# A nanobody on the helices of a DUF4404 protein

Let's begin with an aspartate. It is the only acidic residue in our binding site, a helical surface of alanines, glutamines, lysines and other side chains on a DUF4404 domain-containing protein from Thalassospira.

Here is the target: MTQTLGQLIADAQQAYADAAATYQNATIDQKLKSKPELDKAASLLTSLQAKQLDNAKQVDDADVAEMAKLRQQVNDAAALQQGLAKLVSILVKFV

And here is the starting nanobody, our binder: QVQLVETGGGLVQPGGSLRLSCTASGYTSDIYEDNWVRQAPGKGLEWLSGISDDGINIYYVDSVKGRFTISRDNAKNTLYLQMNSLQPDDTAVYFCARLAFDYSSNKLLQYWGQGTQVTVSS

Co-folded model of the target and the binder:
């Protein structure tokens, strides 16, 4: 895998946008379960945008694979919290 | 769109306190997060704290935990940062920032204020 940190962060931004769209149309119970992780992901993304990172750095294949899986989860309101938790787990590595 | 304006910066002695405000104006979505970020002289940006749009979820970087308190007043569309026990290395330009989801485009929009200077010196 040749994906860079900059590409991974761009994918994370898109995953968050997809998660927010899913959240907006979710049931009240699904919103309550997902809101903490949605907000934490937003804080982490803002933190990463504020930093100068080595965006050419190559990232672990495991993180790339997990990003691909969570992008499917965040399109499904029933799996949204799980997808966001995975997104948070990836993002904290680079803060 | 959204405009963010910081106020409340200034000169304070070590050990002192200061309260920053950030007033948002313009259209905003129901899904957003507000943040405080600072930039010390000759340094990069440092994220300090974030607060959810409903005020329930709050996060801090470890270096300011216990000294700084983020809060919001949604009736005034205003974000606050209460800073206590200030030390010279807290000297920086402090920015508020908003990450908002724009449902018309399904994209994230990042907004920044112009910053307010905080100087901690005896």
């Amino acid at each position: 895998m040749t994906q860079t940190l900059g590409q991974l962060i761009a994918d994370a931004q898109q995953a968050y946008a997809d998660a927010a769209a899913t959240y907006q149309n979710a049931t009240i119970d699904q919103k309550l379960k997902s809101k903490p992780e949605l907000d934490k992901a937003a804080s982490l993304l803002t933190s990463l945008q504020a930093k100068q990172l080595d965006n050419a750095k190559q990232v672990d294949d495991a993180d790339v694979a997990e990003m691909a899986k969570l992008r499917q989860q965040v399109n499904d309101a029933a799996a949204l919290q799980q997808g966001l938790a995975k997104l948070v787990s990836i993002l904290v590595k680079f803060v | 769109q959204v405009q963010l304006v910081e106020t409340g910066g200034g000169l304070v002695q070590p050990g002192g306190s200061l309260r920053l405000s950030c007033t948002a104006s313009g259209y905003t979505s129901d899904i957003y997060e507000d943040n405080w970020v600072r930039q010390a002289p000759g340094k990069g940006l440092e994220w300090l704290s974030g607060i959810s749009d409903d005020g329930i979820n709050i996060y801090y970087v470890d270096s300011v935990k216990g000294r700084f308190t983020i809060s919001r007043d949604n009736a005034k569309n205003t974000l606050y940062l209460q800073m206590n026990s200030l030390q010279p290395d807290d000297t920086a330009v402090y920015f508020c920032a908003r990450l908002a989801f724009d449902y018309s485009s399904n994209k994230l929009l990042q907004y920044w204020g112009q910053g307010t200077q905080v100087t901690v010196s005896s």

Numbering runs sequentially along each chain, without an antibody scheme. Our aspartate is target Asp39, and the binder's CDR2 loop gathers around it. CDR3 reaches the target's alanine patch at Ala17, Ala20 and Ala21, while CDR1 touches both regions.

We compare each design with the parent, meaning the best design so far. All the structures and effects on binding come from computation, so experiments could disagree with them.

## p.Leu108Met

We start in CDR3, where binder Leu108 rests against target Tyr16. Putting methionine there is expected to reduce affinity sharply. The design has no reliably predicted binding arrangement, so we can only guess that a branched side chain fits better than a flexible, linear one. Leucine stays.

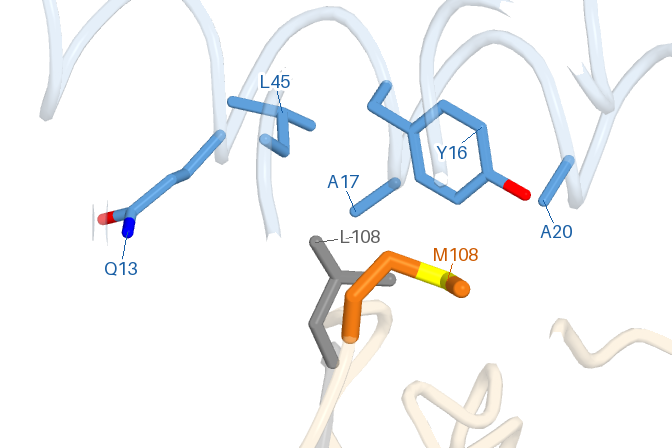
Here is p.Leu108Met laid onto the parent's pose, with the old side chain gray, the new one orange, and target residues including Gln13, Tyr16 and Ala17 blue. Here and below, any dashes link polar atoms that lie close in one sampled model; a bond that most other predictions lack is treated as absent in the text.

## p.Ser52Arg

In CDR2, this substitution puts arginine in place of binder Ser52, which touches target Asp39. We expect it to reduce affinity greatly, and we keep serine. Opposite charges can attract, but no convincing complex emerges; perhaps arginine is too long for the space.

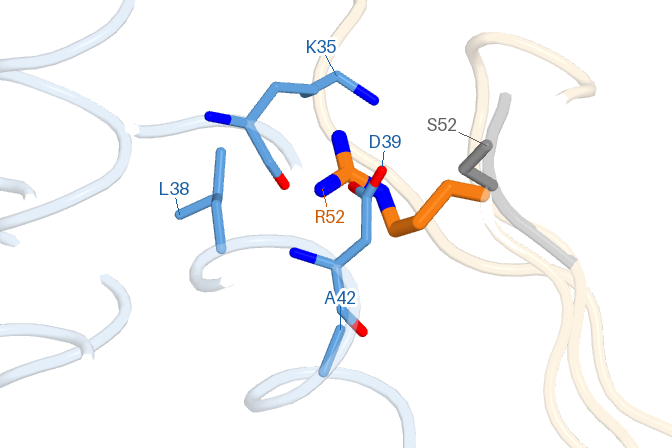
We see p.Ser52Arg overlaid on the parent's pose, near target Lys35, Leu38 and Asp39.

## p.Asp54Asn

Binder Asp54, also in CDR2, holds its negative charge near that of target Asp39, and asparagine makes the position neutral. The prediction is a large reduction in affinity, so aspartate remains. The binder's placement becomes uncertain, and the contacts don't explain why removing an apparent repulsion should hurt.

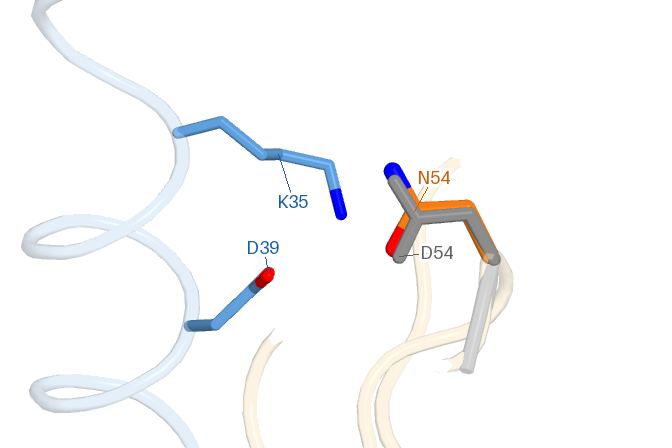
Target Lys35 and Asp39 appear beside p.Asp54Asn, placed on the parent's pose.

## p.Phe101Trp

Now take binder Phe101 in CDR3, lying across target Ala17, Ala20 and Ala21, and enlarge it to tryptophan. This is expected to reduce affinity severely. There is no dependable structure to inspect, but the double ring may overfill the space above those alanines. The parent stands.

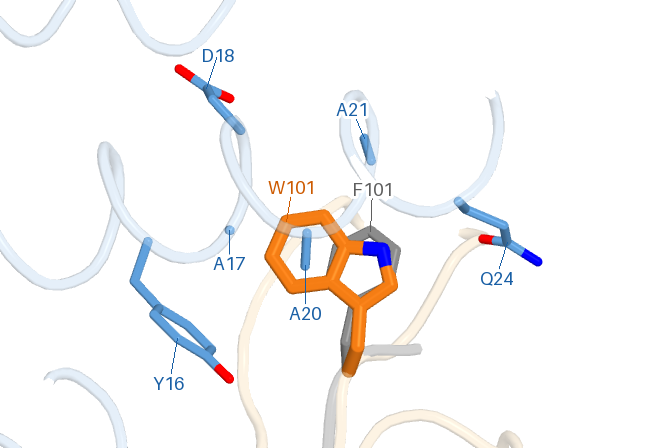
On the parent's pose, p.Phe101Trp is shown with target Ala17, Ala20 and Ala21.

## p.Ile31Tyr

In CDR1, tyrosine replaces binder Ile31, which nestles against target Ala20, Tyr23 and Gln24. Expected affinity is much reduced, and we retain isoleucine. The design cannot be positioned with confidence, possibly because a long, rigid phenol crowds a spot suited to a compact hydrocarbon.

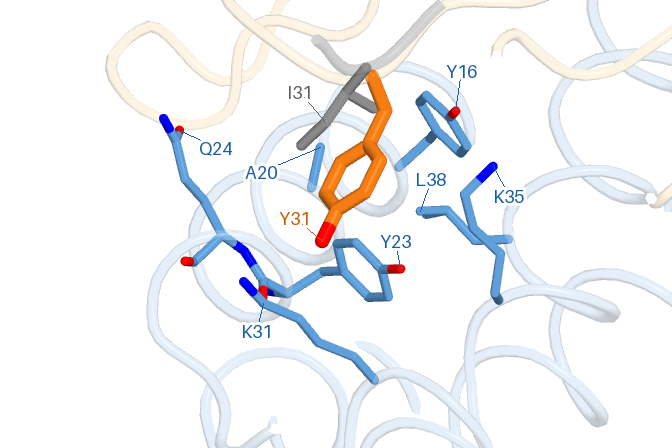
This overlay on the parent's pose shows p.Ile31Tyr with target Ala20, Tyr23 and Gln24.

## p.Asn106Arg

Binder Asn106 in CDR3 only grazes target Ala17 and Ala21. Changing it to arginine is expected to enhance affinity, and this design becomes the parent. The arginine settles against target Ala21. Remember that arginine carries its charge on a long hydrocarbon stem, which may supply the reach that asparagine lacks.

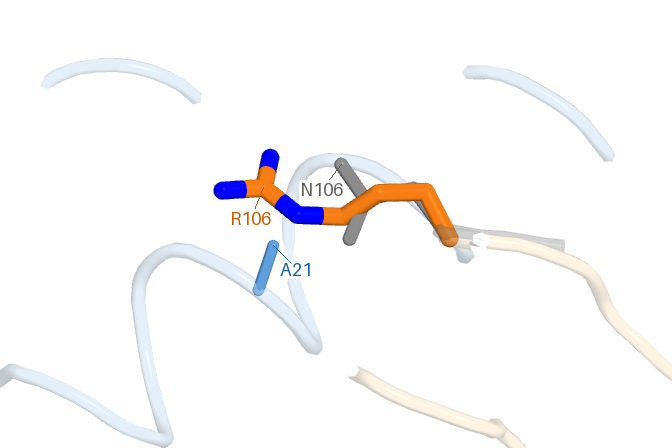
Here we have p.Asn106Arg beside target Ala21.

## p.Gln110Asn

Farther along CDR3, binder Gln110 leans on target Gln49, and asparagine shortens it by one carbon. We expect essentially unchanged affinity, so the parent keeps glutamine. The shorter amide hardly reaches target Gln49, suggesting that the original contact contributes little.

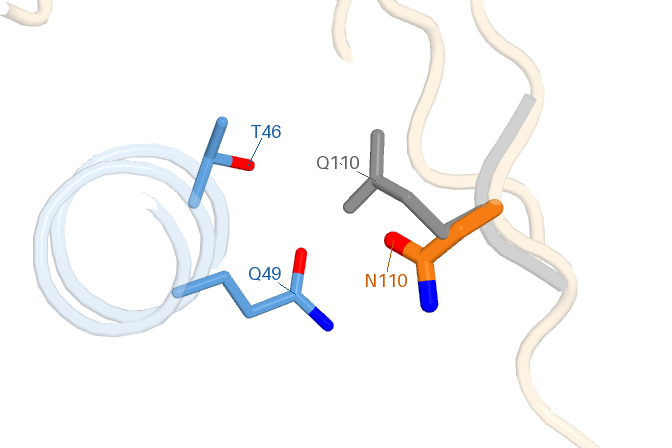
Target Thr46 and Gln49 accompany p.Gln110Asn.

## p.Asn57Tyr

Back in CDR2, binder Asn57 lies against target Asp39 and hydrogen-bonds to it. Tyrosine here is expected to reduce affinity considerably.

The ring touches target Pro36, Asp39 and Lys40, but that hydrogen bond is gone. So are the bonds from binder Glu33 to target Ser43 and from binder Tyr59 to the backbone of target Pro36, along with binder Arg106's packing against target Ala21. The extra bulk probably unsettles the wider interface. We keep asparagine.

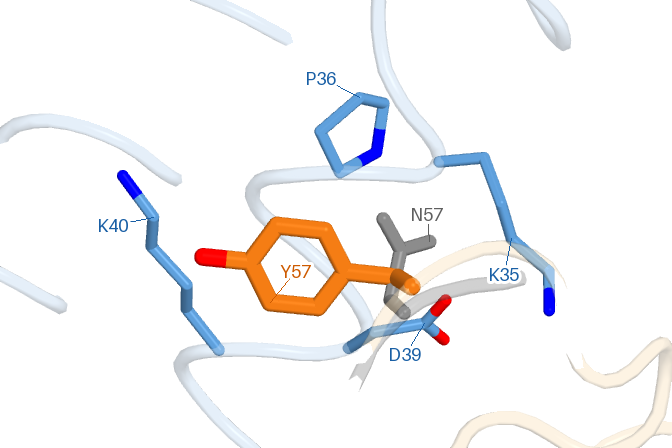
We see p.Asn57Tyr with target Pro36, Asp39 and Lys40.

## p.Arg106Leu

What if leucine replaces binder Arg106, the CDR3 residue against target Ala21? We expect that to reduce affinity, so arginine stays. Leucine merely brushes target Ala17, while packing against target Ser43 passes from binder Glu33 to binder Trp47. Both leucine and asparagine are shorter than arginine, so reach is a plausible explanation, though charge could matter too.

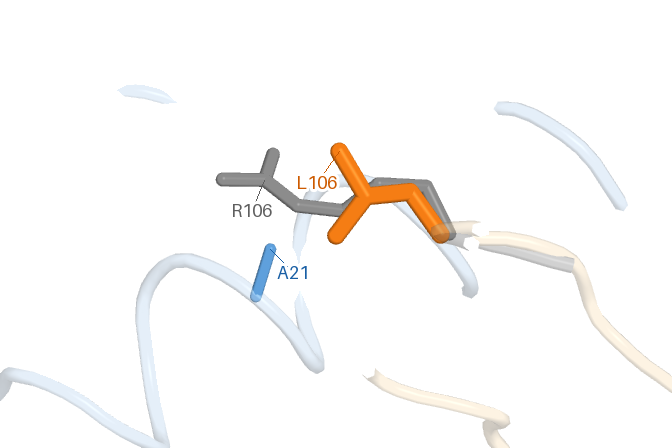
This view shows p.Arg106Leu and target Ala21.

## p.Leu108Tyr

In the current parent, binder Leu108 of CDR3 contacts target Gln13, Tyr16 and Ala17. With tyrosine in its place, predicted affinity is heavily reduced, and leucine is retained. No trustworthy complex comes out, just as with methionine, which suggests that leucine's shape matters beyond its being hydrophobic.

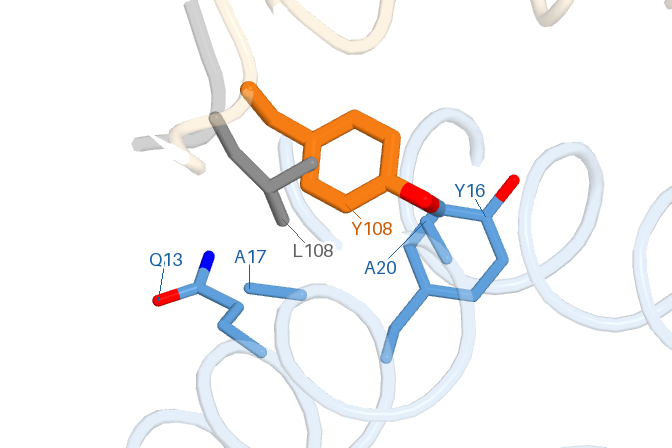
Around p.Leu108Tyr are target Gln13, Tyr16, Ala17 and Ala20.

## p.Phe101Leu

This design swaps binder Phe101, the CDR3 ring over the target's alanine patch, for leucine. The substitution is expected to reduce affinity steeply, and we leave it behind. Yet leucine still touches target Ala17, Ala20 and Ala21, so the contacts alone don't explain the loss. Recalling tryptophan, we might infer that the patch prefers a flat ring of moderate size.

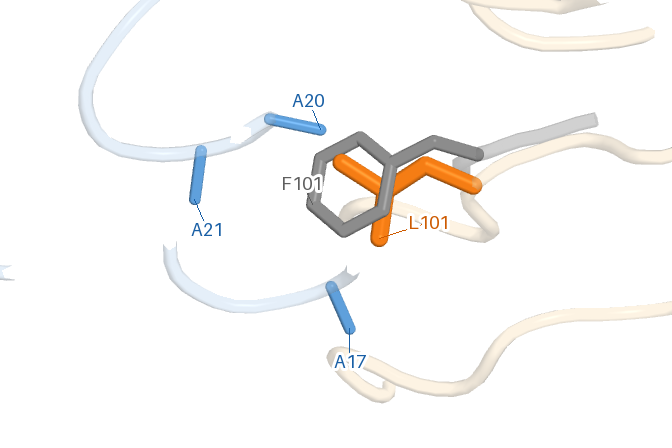
Target Ala17, Ala20 and Ala21 are drawn with p.Phe101Leu.

## p.Gln110Tyr

We return to binder Gln110 in CDR3, resting on target Gln49, and substitute tyrosine. We expect this to enhance affinity, and it gives us a new parent. Tyrosine preserves the contact with target Gln49 and adds a hydrogen bond to target Gln13. Its ring probably provides packing while holding the hydroxyl within reach of a second partner.

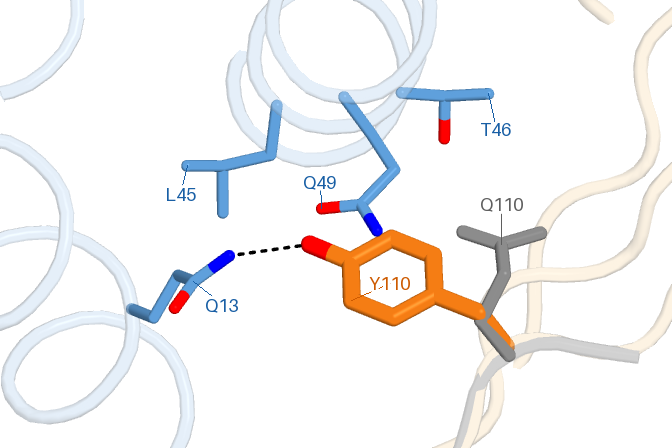
Here p.Gln110Tyr appears among target Gln13, Leu45, Thr46 and Gln49.

## p.Tyr59Asp

Binder Tyr59 in CDR2 hydrogen-bonds to the backbone of target Pro36 and lies along target Asp39 and Lys40. An aspartate at this position is expected to reduce affinity. It forms a salt bridge with target Lys40, but that ion pair apparently cannot repay the lost packing and backbone bond. Tyrosine remains.

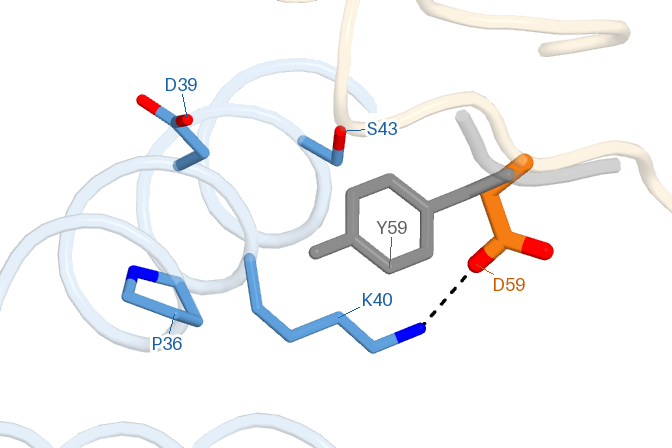
We see p.Tyr59Asp near target Pro36, Asp39, Lys40 and Ser43.

## p.Tyr110Leu

Now leucine replaces binder Tyr110, which links CDR3 to target Gln13 and Gln49. A large reduction in affinity is expected, so the parent holds. Leucine loses the bond to target Gln13 and scarcely meets Gln49. Hydrogen bonds also vanish between binder Asn35 and target Thr46, and between binder Tyr59 and the backbone of target Pro36. Tyrosine may therefore help seat the whole binder.

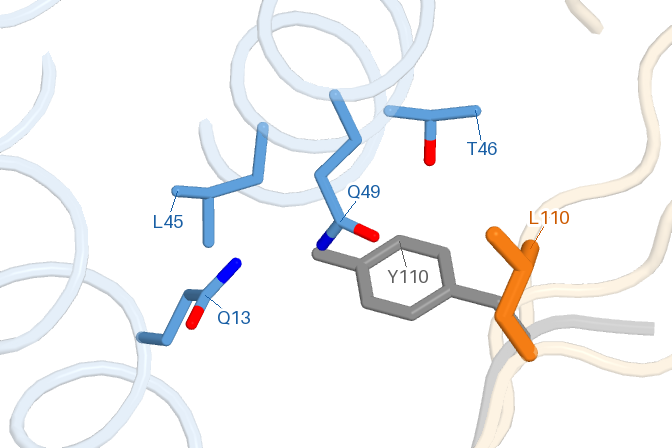
This close-up shows p.Tyr110Leu with target Gln13, Thr46 and Gln49.

## p.Glu33Phe

In CDR1, binder Glu33 touches target Ala42 and Ser43 and hydrogen-bonds to the serine. Replacing it with phenylalanine is expected to enhance affinity greatly, and we carry this design forward as the parent.

The ring gives up that bond but covers target Asp39, Ala42 and Ser43. Meanwhile, binder Tyr59 gains a hydrogen bond to the backbone of target Lys40 and a contact with target Ser43. In the starting design, the glutamate sits close to target Asp39, so broader packing and relief of charge repulsion may both contribute.

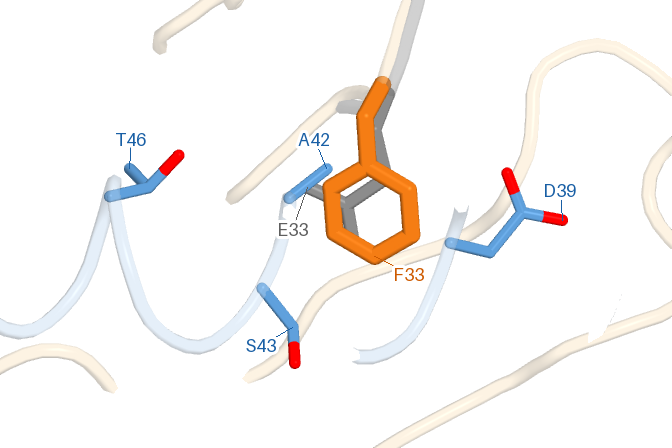
Target Asp39, Ala42, Ser43 and Thr46 are shown around p.Glu33Phe.

## p.Tyr103Ser

Binder Tyr103 in CDR3 contacts target Ala21 and Gln24 and hydrogen-bonds to target Asn25. Trimming it to serine is expected to leave affinity about the same, and we stay with the parent. Serine only skims target Gln24, which loses its hydrogen bond with binder Asp30 but gains packing from binder Phe101. That new contact may offset some of the losses.

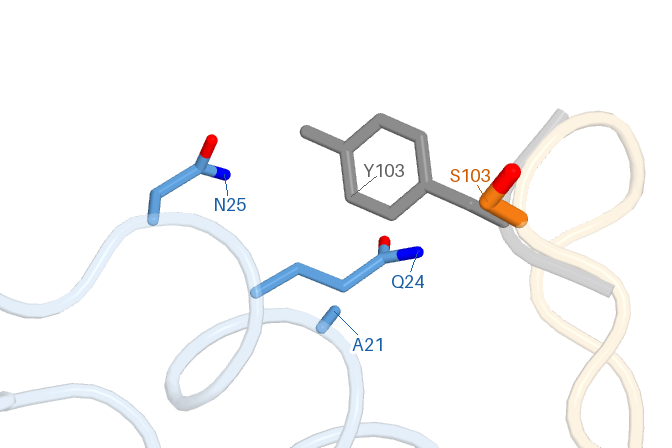
Here is p.Tyr103Ser with target Ala21, Gln24 and Asn25.

## p.Glu33Phe, p.Asn106Arg and p.Gln110Tyr together

Our best design carries these three substitutions. Together they are expected to enhance affinity greatly over the start, and the interface is predicted with confidence.

Here is its sequence: QVQLVETGGGLVQPGGSLRLSCTASGYTSDIYFDNWVRQAPGKGLEWLSGISDDGINIYYVDSVKGRFTISRDNAKNTLYLQMNSLQPDDTAVYFCARLAFDYSSRKLLYYWGQGTQVTVSS

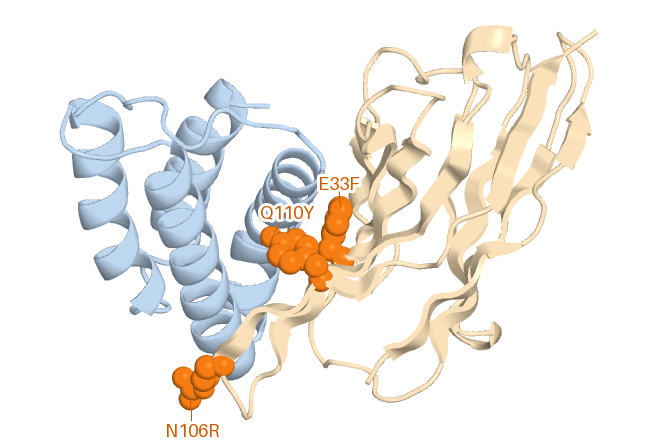
The whole complex shows the target in pale blue and the binder in pale orange, with the side chains from p.Glu33Phe, p.Asn106Arg and p.Gln110Tyr as orange spheres.

So what does this target want? Around target Asp39, the predictions favor aromatic packing from binder Phe33 and Tyr59, with the tyrosine also bonding to the target's backbone, alongside small polar side chains at binder Ser52 and Asn57. Binder Asp54 is preferred over asparagine despite its charge.

On and beside the alanine patch, they favor particular shapes in the binder: compact Ile31, flat Phe101, long Arg106 and branched Leu108. Binder position 110 does best with a hydroxyl-bearing ring spanning target Gln13 and Gln49, whereas position 103 accepts tyrosine or serine.

The modelled interface also includes a salt bridge from binder Asp53 to target Lys35, a hydrogen bond from binder Asn35 to target Thr46, and packing from binder Leu45, Trp47 and Leu99, although no substitution tests these.

As for what to avoid, the predictions argue against extra bulk at binder positions 31, 52 and 57, against reshaping 101 or 108, against leucine at 106 or 110, and against acidic side chains in place of the rings at 33 and 59, even where a hydrogen bond or salt bridge is on offer.